Client: This site on ThiS, a sulfur carrier in thiamine biosynthesis from Micrococcales, mixes greasy strand residues, scattered charges and a proline-rich tail bearing a phenylalanine. How can a minibinder cover the nonpolar parts while satisfying the polar ones?

The target is: MESRSAPVPGPGTGASLPEIEVHLFAAVAAALGAERMLLRAGTVDEALGQLRAATDAPGARVLDSCSLLVNSVVCRDRTRALAPGDRVDVLPPFAGG

The starting binder is: MSELTAEDREELQELANKILRIAIAAYSALAERGEEPGRSRFYRILREYSGPFEYMEEGLLRFIDALEDIFEEFPEESRGPIRRAREILEKAA

This is the structural model for those sequences.
């Protein structure tokens, strides 16, 4: 059971975005300076937007080529809703530095 | 002494990315069925062996070996790319 991390409070408002756990790999982790981040985002696209805003242009380009997993399953529809506690993995392709 | 050419390195990068995508898809299919063996090992391999390709020629062999250890039956589509990558890398050994 993966619910042992800090408890997620119930929705603070009717419009609050879910808190999700983003795992970053390789060049993405380097560009963002973290291997794990907590974000509030309702969709994968929103999470990616926050990651792009947190890095520079080269990092943003790497993000555009990543494979994305939601709860270990490949995510092709980036507009699908996320739920609180979801795990998003951001996996870049192999590339020279 | 034999060293990898620029063309060899370009081919290896393409093969490595093909192998990675096949592995991710296979793992995703197992995860959908609740059958993801070695989940923490899979993510550890991705974290330890992903990086600038030109510095990881020996690392690519270890990456391939580690993936094969996780999957009981690695997808047949990966066998050609894996064999070709090993062929190229053994020229530098």

Consultant: Take each mutant against the working design, the best so far, initially that starting binder. All structures and changes in binding here are computed, not measured.

Client: Does N17F with E32M make it a better binder?

Consultant: No, a far worse one, by prediction. In helix 1, Asn17 lies against the target's Pro93 and Phe94 and hydrogen-bonds to the Phe94 backbone, while Glu32 touches target Val73. Phenylalanine cannot make that side-chain bond, but the mutant has no reliable pose, and either mutation could be responsible.

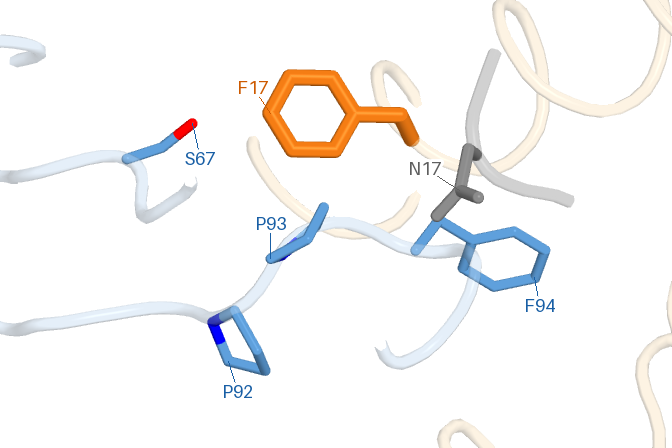
N17F near target Pro93 and Phe94, with the old side chain gray, the new one orange and target residues blue. These views use one predicted model apiece and draw its polar contacts as dashes; a bond that most other predictions lack is treated as absent in the text.

Client: Does A31L retain, exceed or fall short of the working design's binding?

Consultant: It is predicted to fall far short. Ala31, in helix 1, rests against target Ser72. With leucine no convincing complex emerges, suggesting little room there.

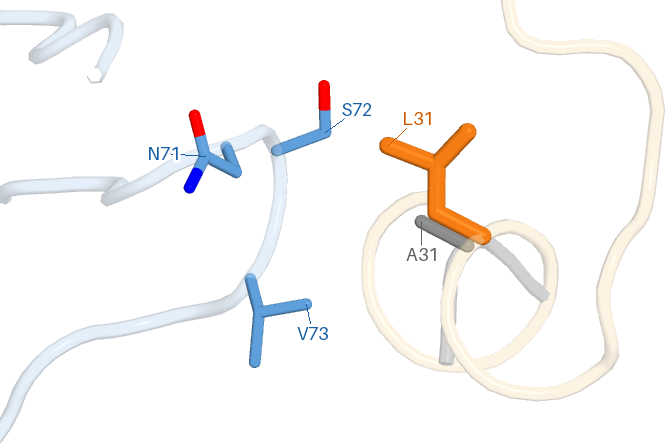
A31L laid onto the earlier pose, near target Asn71, Ser72 and Val73.

Client: Does A16E damage binding?

Consultant: It does; predicted binding suffers badly. Ala16, in helix 1, sits against the target's Phe94. Glutamate probably brings bulk and charge into a snug nonpolar contact, though its placement is uncertain.

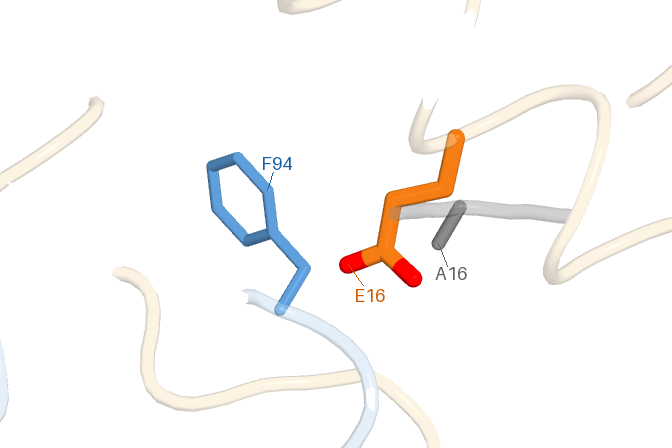
A16E beside target Phe94.

Client: Verdict on A16K?

Consultant: Strongly detrimental in the model, again without a trustworthy pose. Both charges fare badly, so I infer that the spot beside target Phe94 needs something small or uncharged.

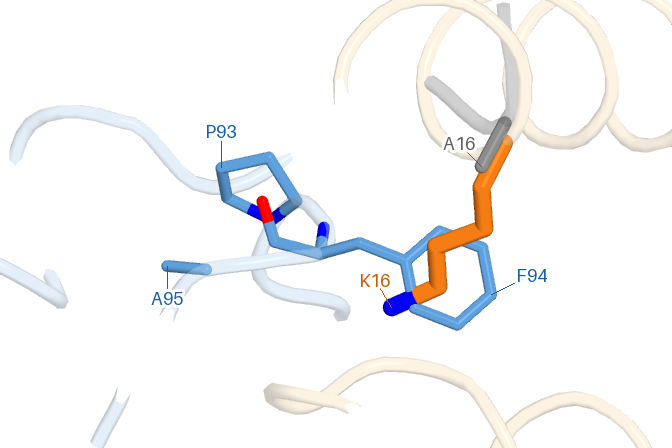
A16K laid onto the earlier pose, near target Pro93, Phe94 and Ala95.

Client: Does L20T reduce the binder's hold?

Consultant: Yes, the predicted hold is greatly reduced. Leu20, a helical turn beyond Ala16, also meets target Phe94. The mutant's pose is unresolved, but shorter, more polar threonine would presumably cover that ring poorly.

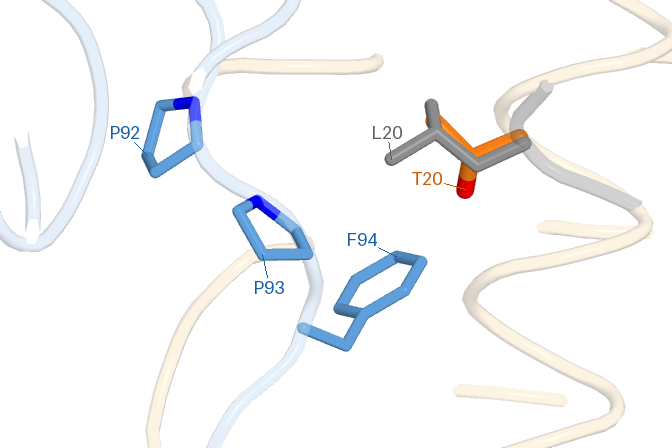
L20T laid onto the earlier pose, near target Pro92, Pro93 and Phe94.

Client: Following N17A, how does the binder compare?

Consultant: It is predicted to bind far worse, with no dependable pose. This time Asn17 changes alone. Alanine and phenylalanine both lack its amide, so the hydrogen bond to the target's Phe94 backbone probably matters.

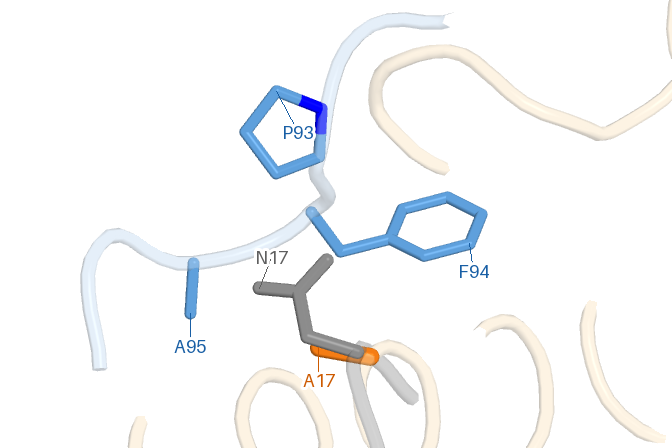
N17A near target Pro93, Phe94 and Ala95.

Client: Does Y27T with Y49I make a better binder?

Consultant: No, a worse one in the prediction. In helix 1, Thr27 grazes target Ser72 just as tyrosine does. In helix 2, Ile49 loses tyrosine's faint touch on target Phe94. Meanwhile, binder Gln13 and Phe53 gain packing on target Phe94 and Ala26 respectively. These contacts don't explain the decline.

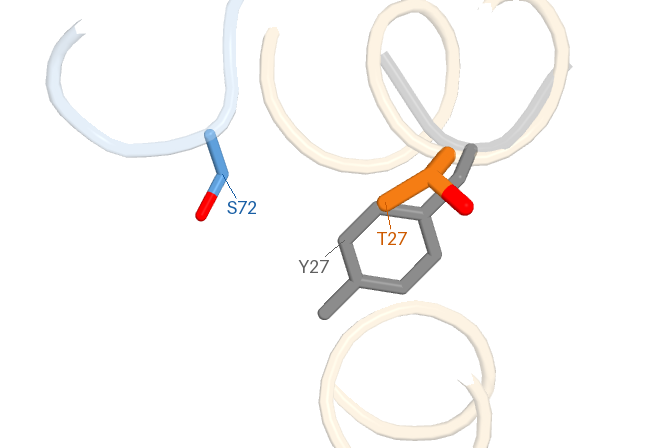
Y27T beside target Ser72.

Client: Does A31E with F53M retain, exceed or fall short?

Consultant: Computed binding falls far short, and no clear pose remains. Glutamate may crowd target Ser72, as suspected for leucine. However, Phe53 in helix 3, which brushes target Ala95 and Gly96, changes too, so the blame is unassigned.

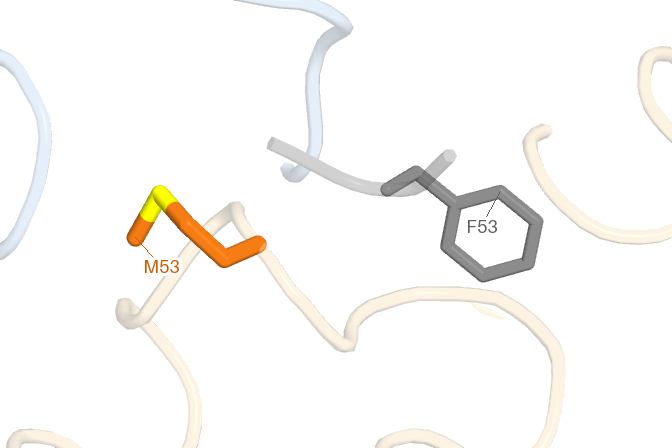
F53M laid onto the earlier pose, with no target residue close enough to be drawn.

Client: Does Y27K damage binding?

Consultant: It does, severely, by prediction, leaving the complex ill-defined. Tyr27's light contact with target Ser72 hardly accounts for that. Perhaps its ring supports the binder's own fold, which would also fit the threonine mutant.

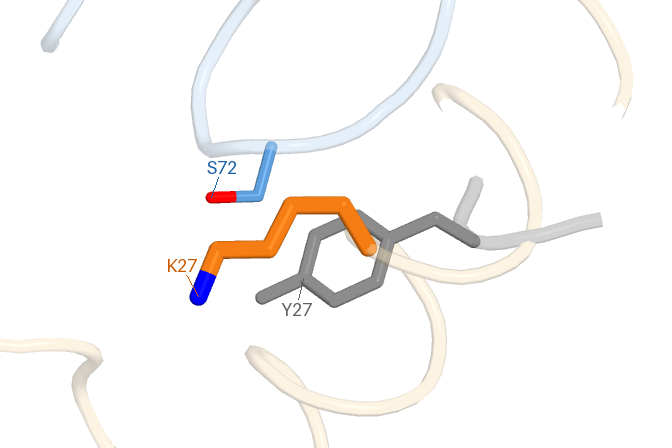
Y27K beside target Ser72.

Client: Verdict on Y43R with L46Q?

Consultant: Predicted to be highly detrimental. Both sit in helix 2. Tyr43 covers the target's Phe25, Leu69, Arg87 and Asp89 and hydrogen-bonds to Ser72 and Asp89; Leu46 meets target Phe25 and Leu91. Polar replacements plausibly spoil this greasy patch, but no credible pose emerges and their effects are inseparable.

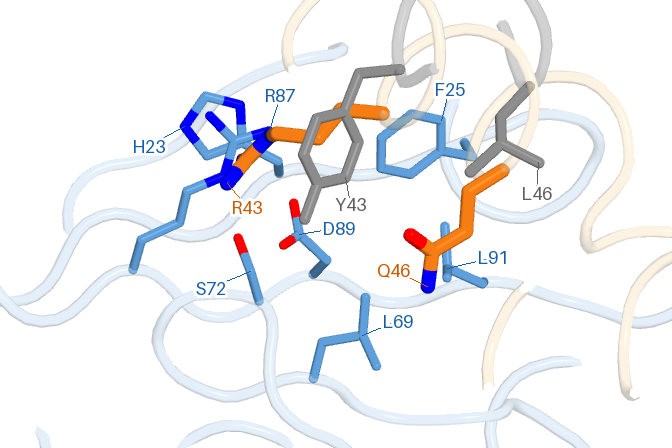
Y43R and L46Q laid onto the earlier pose, near target Phe25, Leu69, Ser72, Arg87, Asp89 and Leu91.

Client: Does E36L with S50I reduce the hold?

Consultant: No, the predicted hold becomes firmer. Both are loop positions. Glu36 has no lasting target contact, whereas Leu36 skims target Ser72. Ile50 keeps serine's contact with target Ala26 and adds Pro92. Extra nonpolar packing is a plausible reason, though neither mutation is tested alone. This becomes the working design.

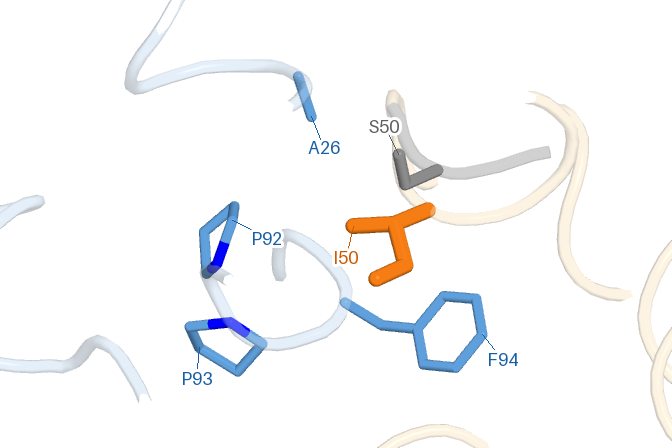
S50I near target Ala26, Pro92, Pro93 and Phe94.

Client: Following S28H with Y43W, how does it compare?

Consultant: Modelled binding is far worse, with no settled pose. Ser28, in helix 1, nestles against target Val73 and Val74 and hydrogen-bonds to the Val74 backbone. Histidine may be too large there, and tryptophan lacks Tyr43's hydroxyl. Either could explain it.

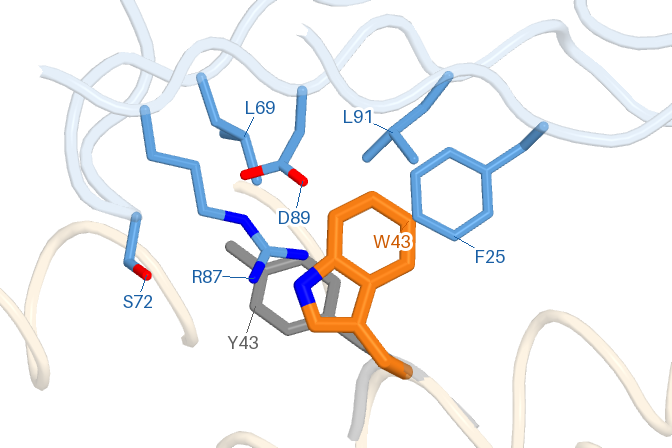
Y43W laid onto the earlier pose, near target Phe25, Leu69, Ser72 and Asp89.

Client: Does L46H make a better binder?

Consultant: No, it is predicted to be worse. His46 keeps leucine's contact with target Leu91, adds Pro92 and hydrogen-bonds to that proline's backbone. Despite some new packing elsewhere, binder Tyr43 loses its bond to target Ser72 and its contact with Arg87, and binder Arg47 loses its bond to the target's Leu24 backbone. The new bond seemingly comes at its neighbours' expense.

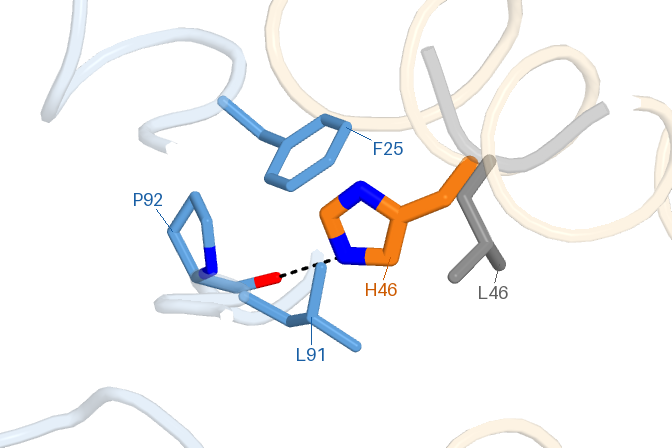
L46H near target Phe25, Leu91 and Pro92.

Client: Does L36Q with F63D retain, exceed or fall short?

Consultant: It falls far short in the prediction, with no assured pose. Leu36 only skims target Ser72, while Phe63, in helix 3, presses on target Phe94. I suspect aspartate is costly beside that ring, but the pairing prevents proof.

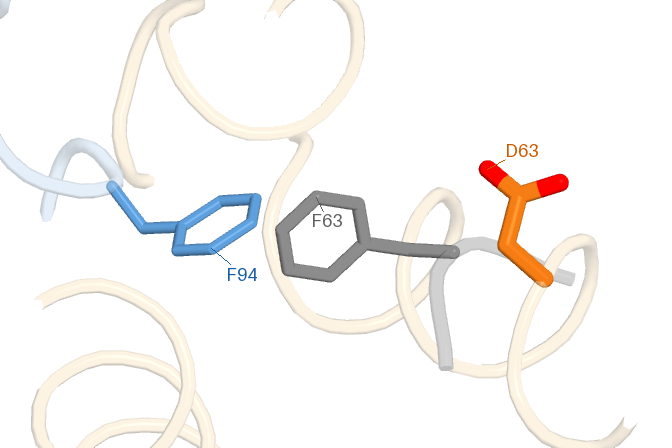
F63D laid onto the earlier pose, beside target Phe94.

Client: Does A25E damage binding?

Consultant: It doesn't; predicted binding improves. Ala25, in helix 1, scarcely reaches target Val74. The longer, negative glutamate forms a salt bridge with target Arg76, which probably explains the gain. It joins the working design.

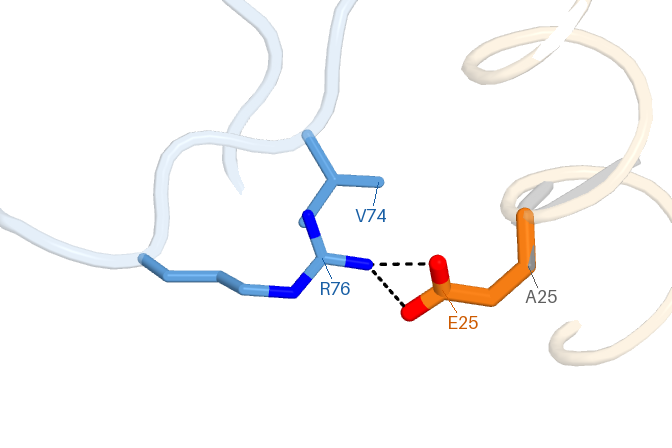
A25E near target Val74 and Arg76.

Client: Verdict on A31K?

Consultant: Very detrimental, as computed. Lys31 keeps alanine's contact with target Ser72 and adds Val73, so more contact need not help. Leucine, glutamate and lysine all appear in much poorer mutants, pointing to size as the likely problem.

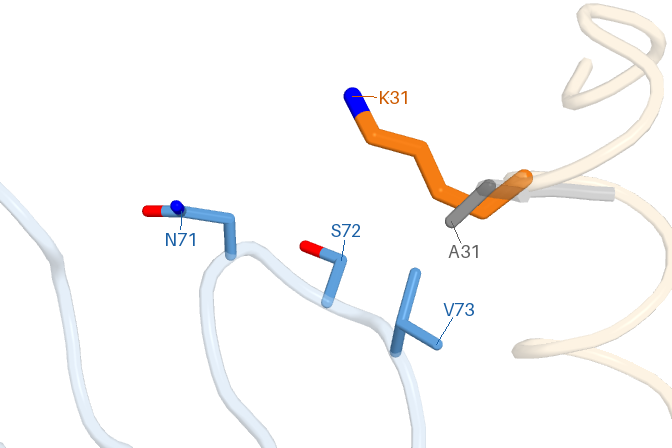
A31K near target Asn71, Ser72 and Val73.

Client: Does Y27K with R47N reduce the hold?

Consultant: Yes, the predicted hold drops sharply. Lys27 trades packing on target Ser72 for a hydrogen bond. Arg47, in helix 2, forms a salt bridge with target Glu35 and bonds to the Leu24 backbone. Asparagine loses both, keeping contact with target Phe25 and bonding to the Ala26 backbone instead. Binder Tyr43 also loses its bond to target Ser72. Y27K fares badly alone in the starting binder, so R47N's share is unclear.

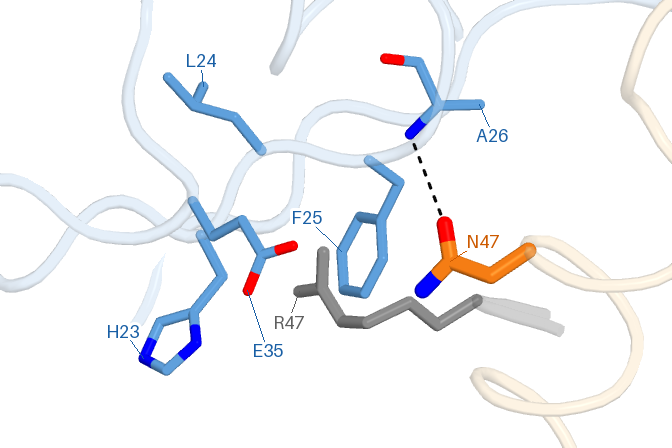
R47N near target Leu24, Phe25, Ala26 and Glu35.

Client: Which design is best overall?

Consultant: The one carrying E36L, S50I and A25E, predicted to bind far better than the start, with a confidently modelled interface.

Its sequence is: MSELTAEDREELQELANKILRIAIEAYSALAERGELPGRSRFYRILREYIGPFEYMEEGLLRFIDALEDIFEEFPEESRGPIRRAREILEKAA

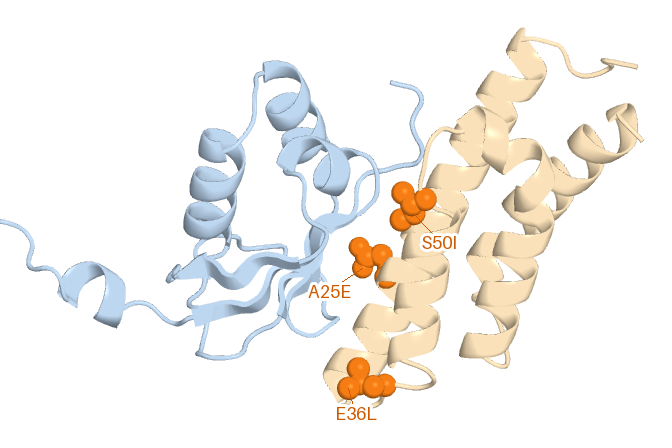
The final complex, with the target pale blue, the binder pale orange and side chains that differ from the start as orange spheres.

Client: What does this target want from a binder?

Consultant: The predictions favor a nonpolar cradle for target Phe94, formed by the binder's small Ala16 and larger Leu20, Phe53, Met56 and Phe63, with Asn17 bonding to the target backbone. Over the target's strands, they favor Ile24 and Leu46 for nonpolar packing and Tyr43 for both packing and hydrogen bonds. Beside the target's Ser72 loop, binder Ala31 should stay small, probably Ser28 too, and Tyr27 is best kept. Ile50, introduced alongside Leu36, extends coverage to target Pro92.

Charges are favored where they have partners: binder Glu25 with target Arg76, and binder Arg47 with target Glu35. The predictions argue against charged or polar replacements in the cradle, bulk at position 31, and new hydrogen bonds that displace established ones.